# Editing a minibinder against a GNAT family acetyltransferase

The target is an acetyltransferase (GNAT) family protein from Methanomicrobia.

Target sequence: MVTLGGDIDIFAVSEWDAEALLALYRAGGWWKEEWDPSHIPVLVRSTFSFVVAVHRQSGRTVGMGRAISDGVSDAYIQDLVVLPEFRNRGVGKALLMRLVDICRARGISWIALVAEPGTSDFYRESGFVVMEGHIPMRYQGGERTC

Starting binder sequence: DELKEVLRELVEAAADDDEEGIEAAGEDLEEILRARGLTDDMEFVRDAIEALHEYLKENPDEAGEAADEQLNATYSYLKSQ

The predicted pose of the binder on its target:
């Protein structure tokens, strides 16, 4: 567990309140209303590392992020989001660094991500570098799902 | 779930500024946590309840919402341990 500023607790979980996570997926712009919310508990349980940020005083879940990995080779970070009311307070960086620390403690040194447009400076300030000449690609007709 | 019900009692007592209720529910919680091998997590719960209690002194209009949020967060945390 890591505590930011004495009022935000950040920790890994194997299950979490699905409605709180649904709100975060919506805040990230990734949720489609036709998607099944019951997939959220499955996603959390099956993810290599899923982290949440909780405002201790109010109990609100204010941020999340996750690492996808086989535990032996590489890790990919995705679904990093903070509720608008809690942005610009270092919560996003604390979530990111917590995931990096978990991956490194598990012996994983190749840790990568695809940054949303306009966010590369955030990741650079956290120790990530641009992979020059690499191009992110997705399968046509595929959509990111929860 | 007995854990969730005791946590609800604890959170509601904190929201009502009921110190006797906090102490009684806290003793019940400690027994449950000990039985489940979660004794080390008692400090986290105590700190969260104290933080809720102090928060509501400054935010009395949020008592119901903050109590529900704290119950869900604390319960989810303990289940993840």
């Amino acid at each position: 567990m890591v505590t930011l500023g004495g009022d935000i607790d950040i920790f890994a979980v194997s299950e979490w309140d699905a409605e709180a996570l649904l709100a975060l997926y919506r805040a990230g712009g990734w949720w489609k209303e036709e998607w099944d919310p019951s997939h959220i508990p499955v996603l959390v349980r099956s993810t290599f590392s899923f982290v949440v940020a909780v405002h201790r005083q109010s109990g609100r879940t204010v941020g999340m992020g996750r690492a996808i990995s086989d535990g032996v080779s590489d890790a990919y970070i995705q679904d990093l989001v903070v509720l608008p009311e809690f942005r610009n307070r270092g919560v996003g960086k604390a979530l990111l660094m917590r995931l990096v620390d978990i991956c490194r403690a598990r012996g994983i040194s190749w840790i990568a991500l695809v940054a949303e447009p306009g966010t590369s400076d955030f990741y650079r300030e956290s120790g990530f570098v641009v992979m020059e000449g690499h191009i992110p690609m997705r399968y046509q007709g595929g959509e990111r799902t929860c | 779930d007995e854990l969730k019900e005791v946590l609800r009692e604890l959170v509601e007592a904190a929201a009502d500024d009921d110190e006797e209720g906090i102490e009684a529910a806290g003793e019940d919680l400690e027994e449950i946590l000990r039985a489940r091998g979660l004794t080390d997590d008692m400090e986290f719960v105590r700190d969260a309840i104290e933080a809720l209690h102090e928060y509501l002194k400054e935010n009395p209009d949020e008592a119901g919402e903050a109590a529900d949020e704290q119950l869900n967060a604390t319960y989810s945390y303990l289940k993840s341990q």

Nothing here was measured: structures and binding effects alike are computational predictions.

## Round 1: E69R+S76R

The predicted verdict on E69R+S76R is neutral for binding. The starting design has no reliable placement on the target, so there are no old contacts to compare. Both edits sit in binder helix 4, where R69 hydrogen-bonds to the backbone of target S58 and lies against G59 and R60, while binder R76 rests on target W16. These contacts bring no clear gain, and the starting design remains the parent, the best design so far and the base for the next edits.

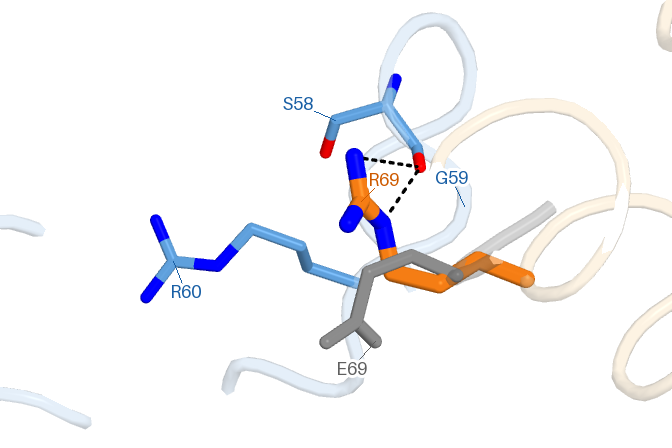
E69R beside target S58, G59 and R60, with the old side chain in gray, the new one in orange and target residues in blue. Each close-up shows one of several predicted models, with close polar atoms joined by dashes; the discussion ignores those that don't recur across predictions.

## Round 2: D68K+E69N

Judged against the parent, D68K+E69N has a firmer predicted hold on the target. Helix 4 sheds two negative charges, and the binder now adopts a defined position: K68 forms a salt bridge with target E19, and N69 sits against target G59. The target carries several acidic residues here (E15, D17, E19), so reduced repulsion is a plausible reason, though neither edit can be credited alone. Both are carried forward.

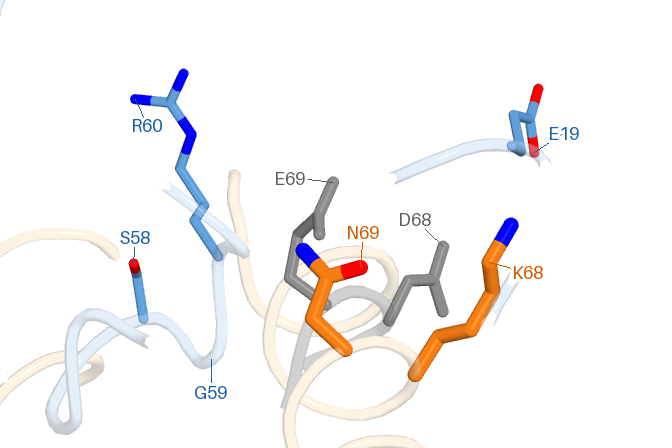
D68K+E69N with target E19, S58, G59 and R60.

## Round 3: A66Y

The predicted affinity of A66Y comes out far behind the parent's. A66, in helix 4, only grazes target S58, and with tyrosine there the binder can no longer be placed with confidence. This is a single edit, so the blame is clear. The long, rigid phenol side chain may be more than the space beside that target loop can accommodate. The edit is dropped.

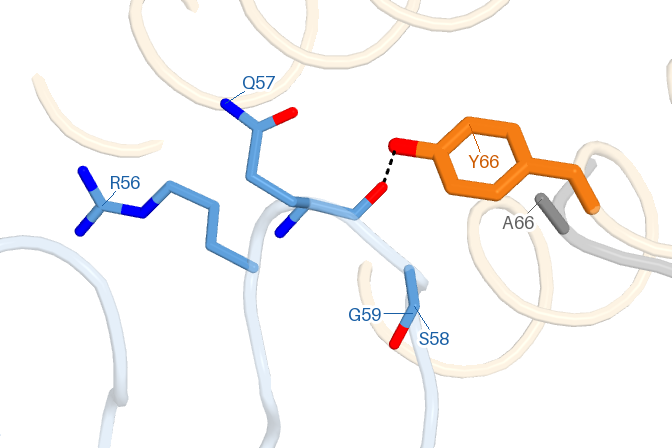
A66Y next to the target loop from R56 to G59.

## Round 4: N69H+A73V

N69H+A73V is computed to be destabilizing for binding. In the parent's helix 4, N69 lies against target G59 and A73 against target W16, whereas the variant has no dependable binding mode. Both replacements add bulk where the helix approaches the target, and beta-branched valine is also a poorer helix former than alanine. Either edit could be responsible, and neither is kept.

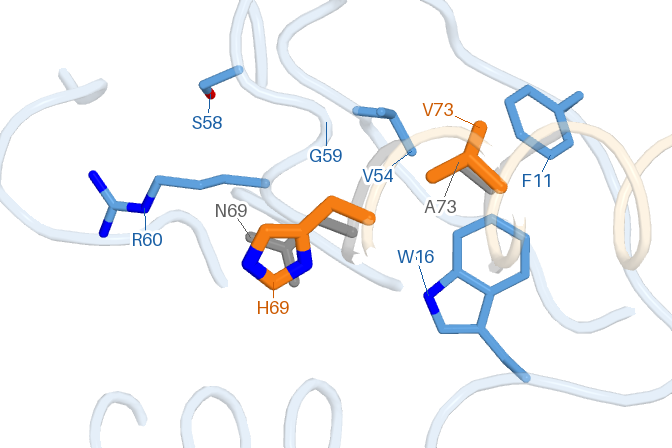
N69H+A73V among target F11, W16, V54, S58, G59 and R60.

## Round 5: A73L+S80Y

With A73L+S80Y, the modelled hold on the target is far looser than the parent's. Before the edits, these helix 4 positions meet target W16 and V13, respectively. Afterward, no convincing complex emerges. Larger hydrophobic groups can improve burial against such partners, but only if there is room, and here they may push the helix away. The parent stays.

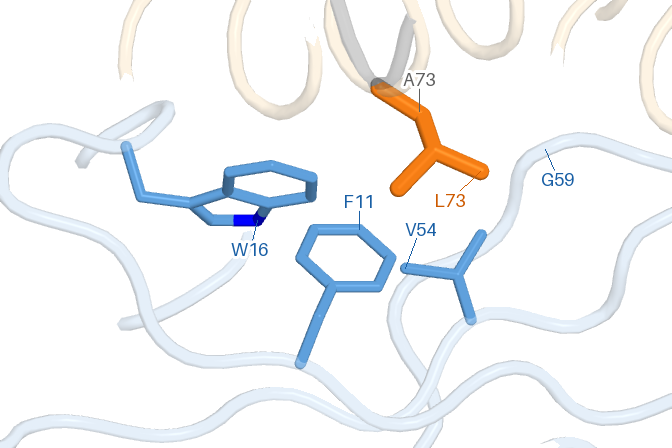
A73L, with the variant laid onto the parent's pose, near target F11, W16, V54 and G59.

## Round 6: F44H+A51Q

Set against the parent, F44H+A51Q comes out behind in predicted affinity. These positions are in helix 3, where F44 contacts target M1 and D9, and A51 tucks against target R56 and Q57. The variant's placement is uncertain. Histidine offers a smaller, more polar ring than phenylalanine, while glutamine needs more space than alanine, so lost packing and crowding are both possible. The pair is discarded.

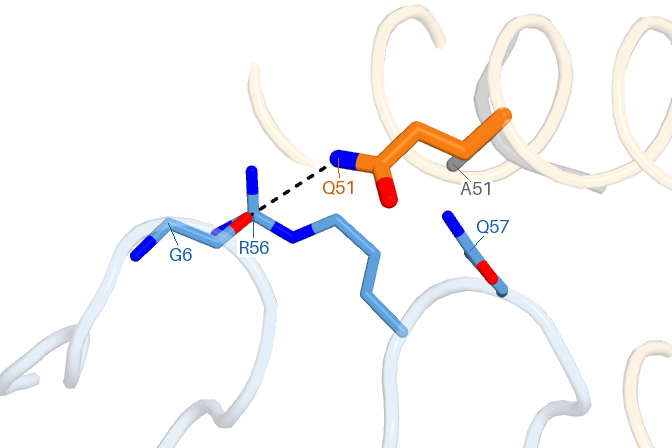
A51Q with target G6, R56 and Q57.

## Round 7: A51Y+N69S

The prediction for A51Y+N69S is strongly destabilizing for binding. The parent's contacts, A51 with target R56 and Q57 and N69 with target G59, give way to a model with no trustworthy interface. As in round 6, a larger residue at binder position 51 accompanies a loss, which suggests that helix 3 has little clearance there. Shortening N69 could also contribute. Neither edit goes forward.

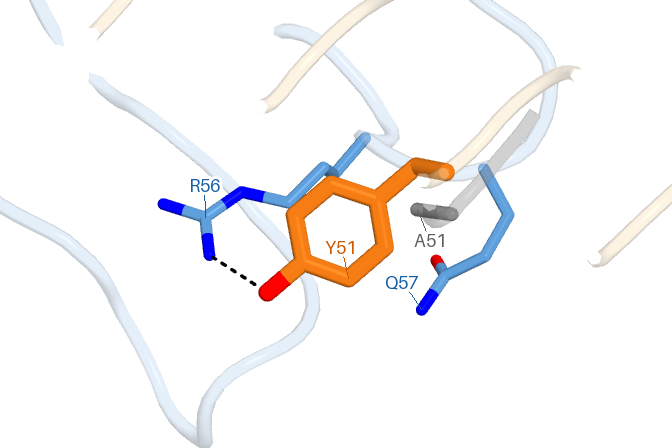
A51Y facing target R56 and Q57.

## Round 8: A66H

A66H is predicted to hold the target more firmly than the parent does. Where alanine only brushed target S58, histidine packs against it. The wider interface adjusts too: binder F44 reaches target F11, binder D47 forms a salt bridge with target R56, and binder A73 meets target G59, while binder Y55 loses its contact with S58.

Compare tyrosine at the same position in round 3. Histidine seems large enough to reach the loop yet compact enough to fit beside it. A66H joins the parent.

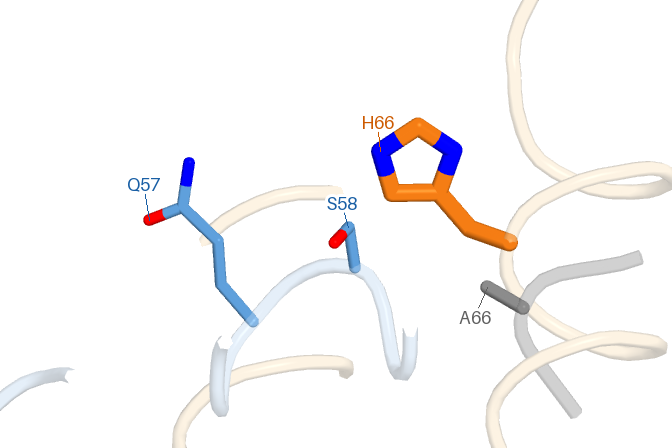
A66H alongside target Q57 and S58.

## Round 9: A73S+S80L

The computed affinity of A73S+S80L falls far behind the parent's. A73 rested on target G59, and S73 now hydrogen-bonds to that residue's backbone and touches W16. L80 spreads over target V13 through W16, but gives up the hydrogen bonds that S80 made with the backbone and side chain of target S14.

Elsewhere, binder N69 gains contact with target R60, but F44 loses target F11, S76 loses its hydrogen bond to the target D17 backbone, and K79 stops packing against target E15. A likely reading is that leucine removes a polar anchor and shifts the helix, though the edits are not separated here. The parent is unchanged.

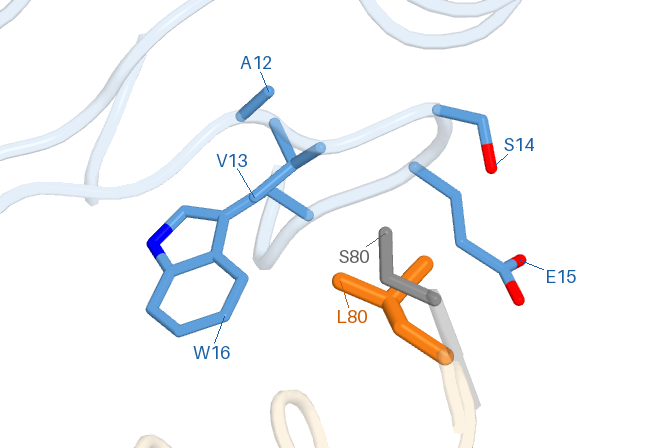
S80L beside target A12, V13, S14, E15 and W16.

## Round 10: K79R

K79R is predicted to be neutral for binding. Near the end of helix 4, arginine does what lysine did, lying against target E15 and forming a salt bridge with it. The bridge between binder D47 and target R56 disappears without evident net cost. Either long, positive side chain appears to serve, and the parent keeps K79.

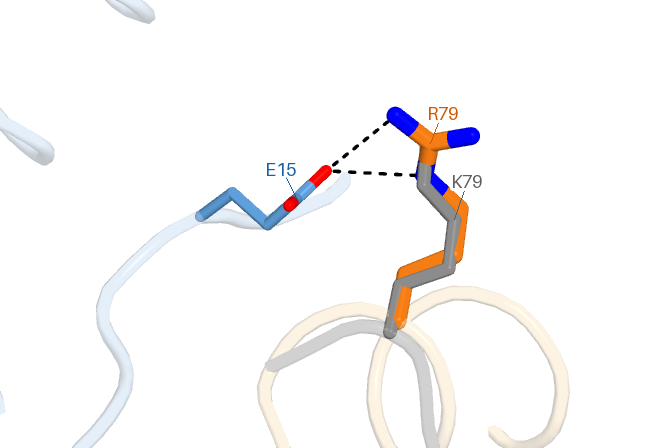
K79R with target E15.

## Round 11: Q70F+K79E

Judged against the parent, Q70F+K79E has a much looser predicted hold. In helix 4, Q70 had hydrogen-bonded to the backbone of target R56, and K79 had paired with target E15. The variant finds no reliable position. Phenylalanine's side chain cannot make that hydrogen bond, and glutamate would put like charges face to face, so each edit has a plausible cost. Both are dropped.

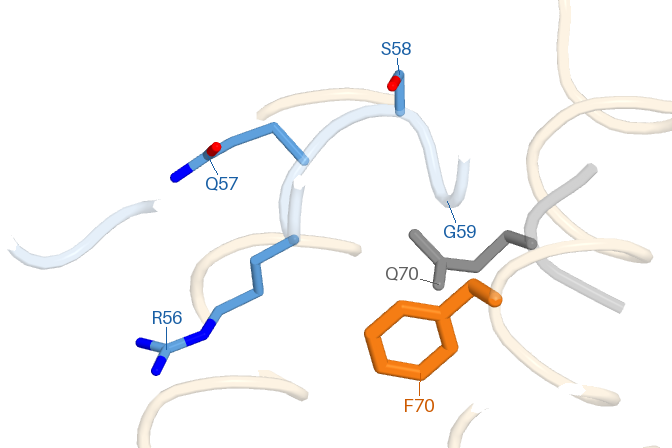
Q70F near target R56, Q57, S58 and G59.

## Round 12: A48L+S76A

In expected affinity, A48L+S76A trails the parent by a wide margin. A48 in helix 3 makes only glancing contact with target R56, while S76 in helix 4 rests on target W16 and hydrogen-bonds to the D17 backbone. After the edits, the binding mode is unresolved. Removing the serine hydroxyl is one candidate cause, and crowding by leucine is another. The parent stands.

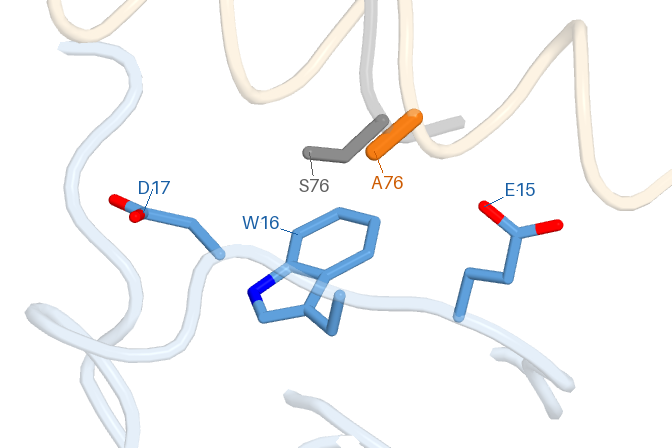
S76A with target E15, W16 and D17.

## Round 13: F44I+N69Q

The computed verdict on F44I+N69Q is heavily destabilizing for binding. Binder F44 had covered target M1, D9 and F11, and N69 had sat against target G59, but the variant cannot be placed reliably. Isoleucine keeps the hydrophobicity without the flat ring, which may matter against F11. Glutamine keeps the amide but extends it, perhaps too far. Neither is retained.

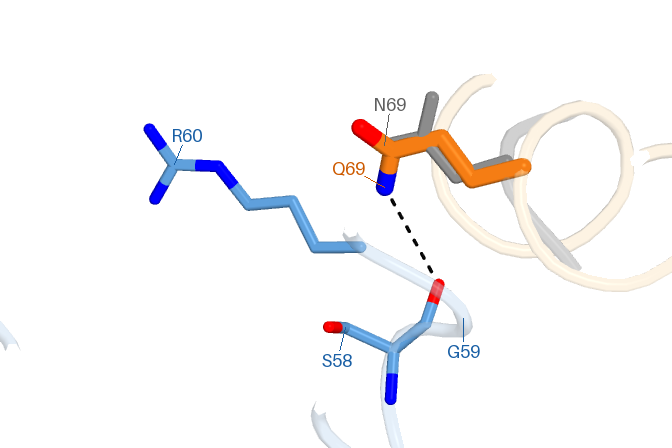
N69Q beside target S58, G59 and R60.

## Round 14: K4R+F44Y

K4R+F44Y gives a firmer modelled hold than the parent. Y44 covers the same target residues as phenylalanine (M1, D9 and F11), and binder position 4, in helix 1, makes no consistent target contact before or after. The salt bridge from binder D47 to target R56 is lost.

The contacts do not explain the gain. Tyrosine is the likelier contributor because it sits at the interface, but K4R cannot be ruled out. Both enter the parent.

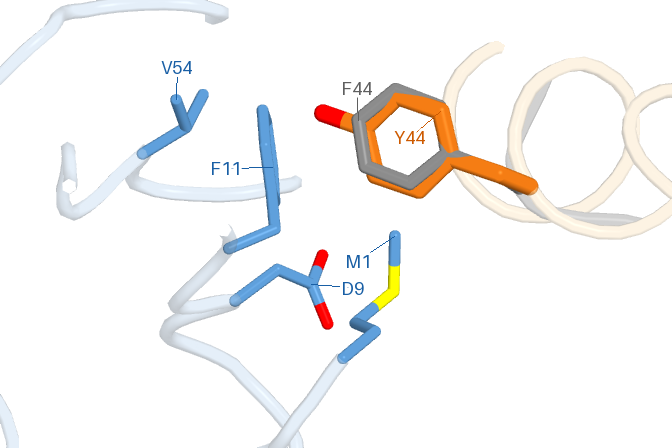
F44Y with target M1, D9, F11 and V54.

## Round 15: Y44I+Y77M

The predicted affinity of Y44I+Y77M comes out far behind. In the parent, Y44 from helix 3 and Y77 from helix 4 converge on target M1 and F11, with Y44 also reaching D9 and Y77 reaching W16. With both rings gone, there is no well-defined complex. This echoes round 13 and suggests that the patch prefers broad aromatic faces, although neither position is tested alone. The tyrosines stay.

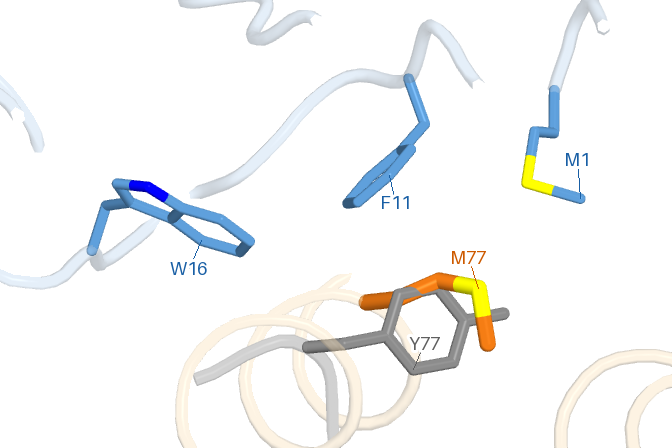
Y77M among target M1, F11 and W16.

## Round 16: L52S+H66L

L52S+H66L is computed as neutral for binding. L52 in helix 3 scarcely reached target Q57, whereas serine hydrogen-bonds to its backbone. L66 lies against target S58 just as histidine did. That fits the idea that binder position 66 benefits from moderate size more than from histidine's particular chemistry, though the two edits could be offsetting each other. The parent keeps L52 and H66.

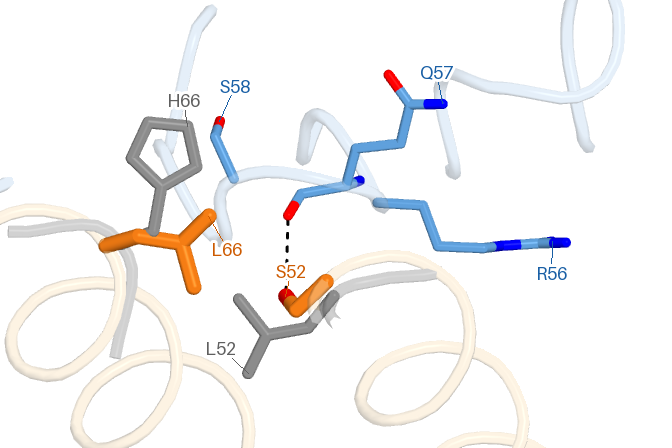
L52S+H66L around target R56, Q57 and S58.

## Round 17: L52Y+Y55L

Compared with the parent, L52Y+Y55L is expected to hold the target far more loosely. Both helix 3 positions face target Q57, L52 marginally and Y55 more fully, and exchanging them leaves the binder without a credible placement. The composition is identical, so location matters: the ring may be needed at 55, unwelcome at 52, or both. The swap is discarded.

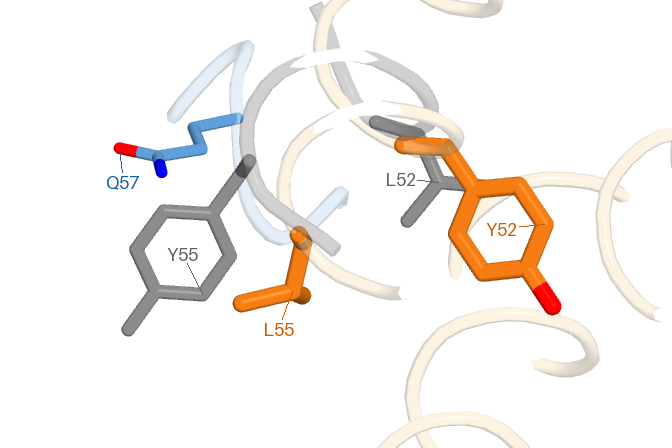
L52Y+Y55L with target Q57.

## Round 18: D47S+A73S

Set against the parent, D47S+A73S comes out ahead in predicted affinity. In helix 3, D47 now only skims target R56, and serine replaces that with a hydrogen bond. In helix 4, S73 keeps alanine's contact with target G59, adds a hydrogen bond to its backbone and also meets W16. Small hydroxyl side chains plausibly suit these spots because they add polar contacts with little bulk.

The credit cannot be divided, but seeing A73S in an improved design points toward S80L as the trouble in round 9. Both D47S and A73S are kept.

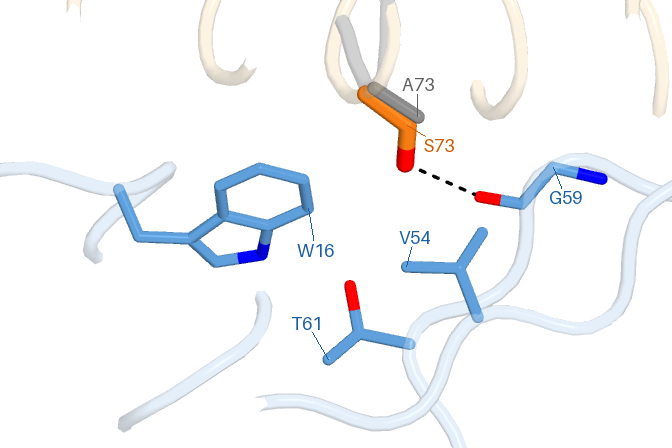
A73S near target W16, V54, G59 and T61.

## The final design

The best design overall is the round 18 variant, which carries K4R+F44Y+D47S+A66H+D68K+E69N+A73S. It is predicted to bind far better than the starting design, and its modelled interface is confident.

Final binder sequence: DELREVLRELVEAAADDDEEGIEAAGEDLEEILRARGLTDDMEYVRSAIEALHEYLKENPDEAGEHAKNQLNSTYSYLKSQ

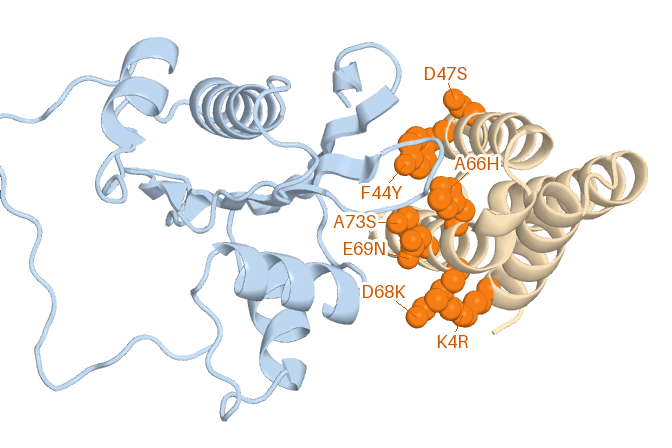
The whole final complex, with the target in pale blue, the binder in pale orange and side chains that differ from the start as orange spheres.

## What this target wants from a binder

The predictions favor binder helices 3 and 4 lying across two target regions: the surface formed by M1, D9, F11 and V13 to D17, and the loop from R56 to R60. Most edits came in pairs, so preferences at single positions are largely inferences.

Against the first region, they favor aromatic rings at binder positions 44 and 77, with tyrosine at both in the best design. Serines at 76 and 80 supply hydrogen bonds to target D17 and S14. Lysine or arginine at 79 complements target E15, and lysine at 68 with asparagine at 69 does better than the original acidic pair.

Against the loop, they favor a close fit and hydrogen bonding: serine at binder positions 47 and 73, alanine at 51, and glutamine at 70 to reach the backbone of target R56. Binder Y55 covers target Q57, and a medium-sized residue at 66, histidine or possibly leucine, meets target S58.

The predictions argue against tyrosine at binder position 66 and, less directly, against bulky replacements at 48, 51, 73 and 80, removing the interface's aromatic rings, or putting an acid opposite target E15. They also discourage trading the hydrogen-bonding side chains at 70, 76 and 80 for hydrophobic ones, even when the replacement touches more of the target.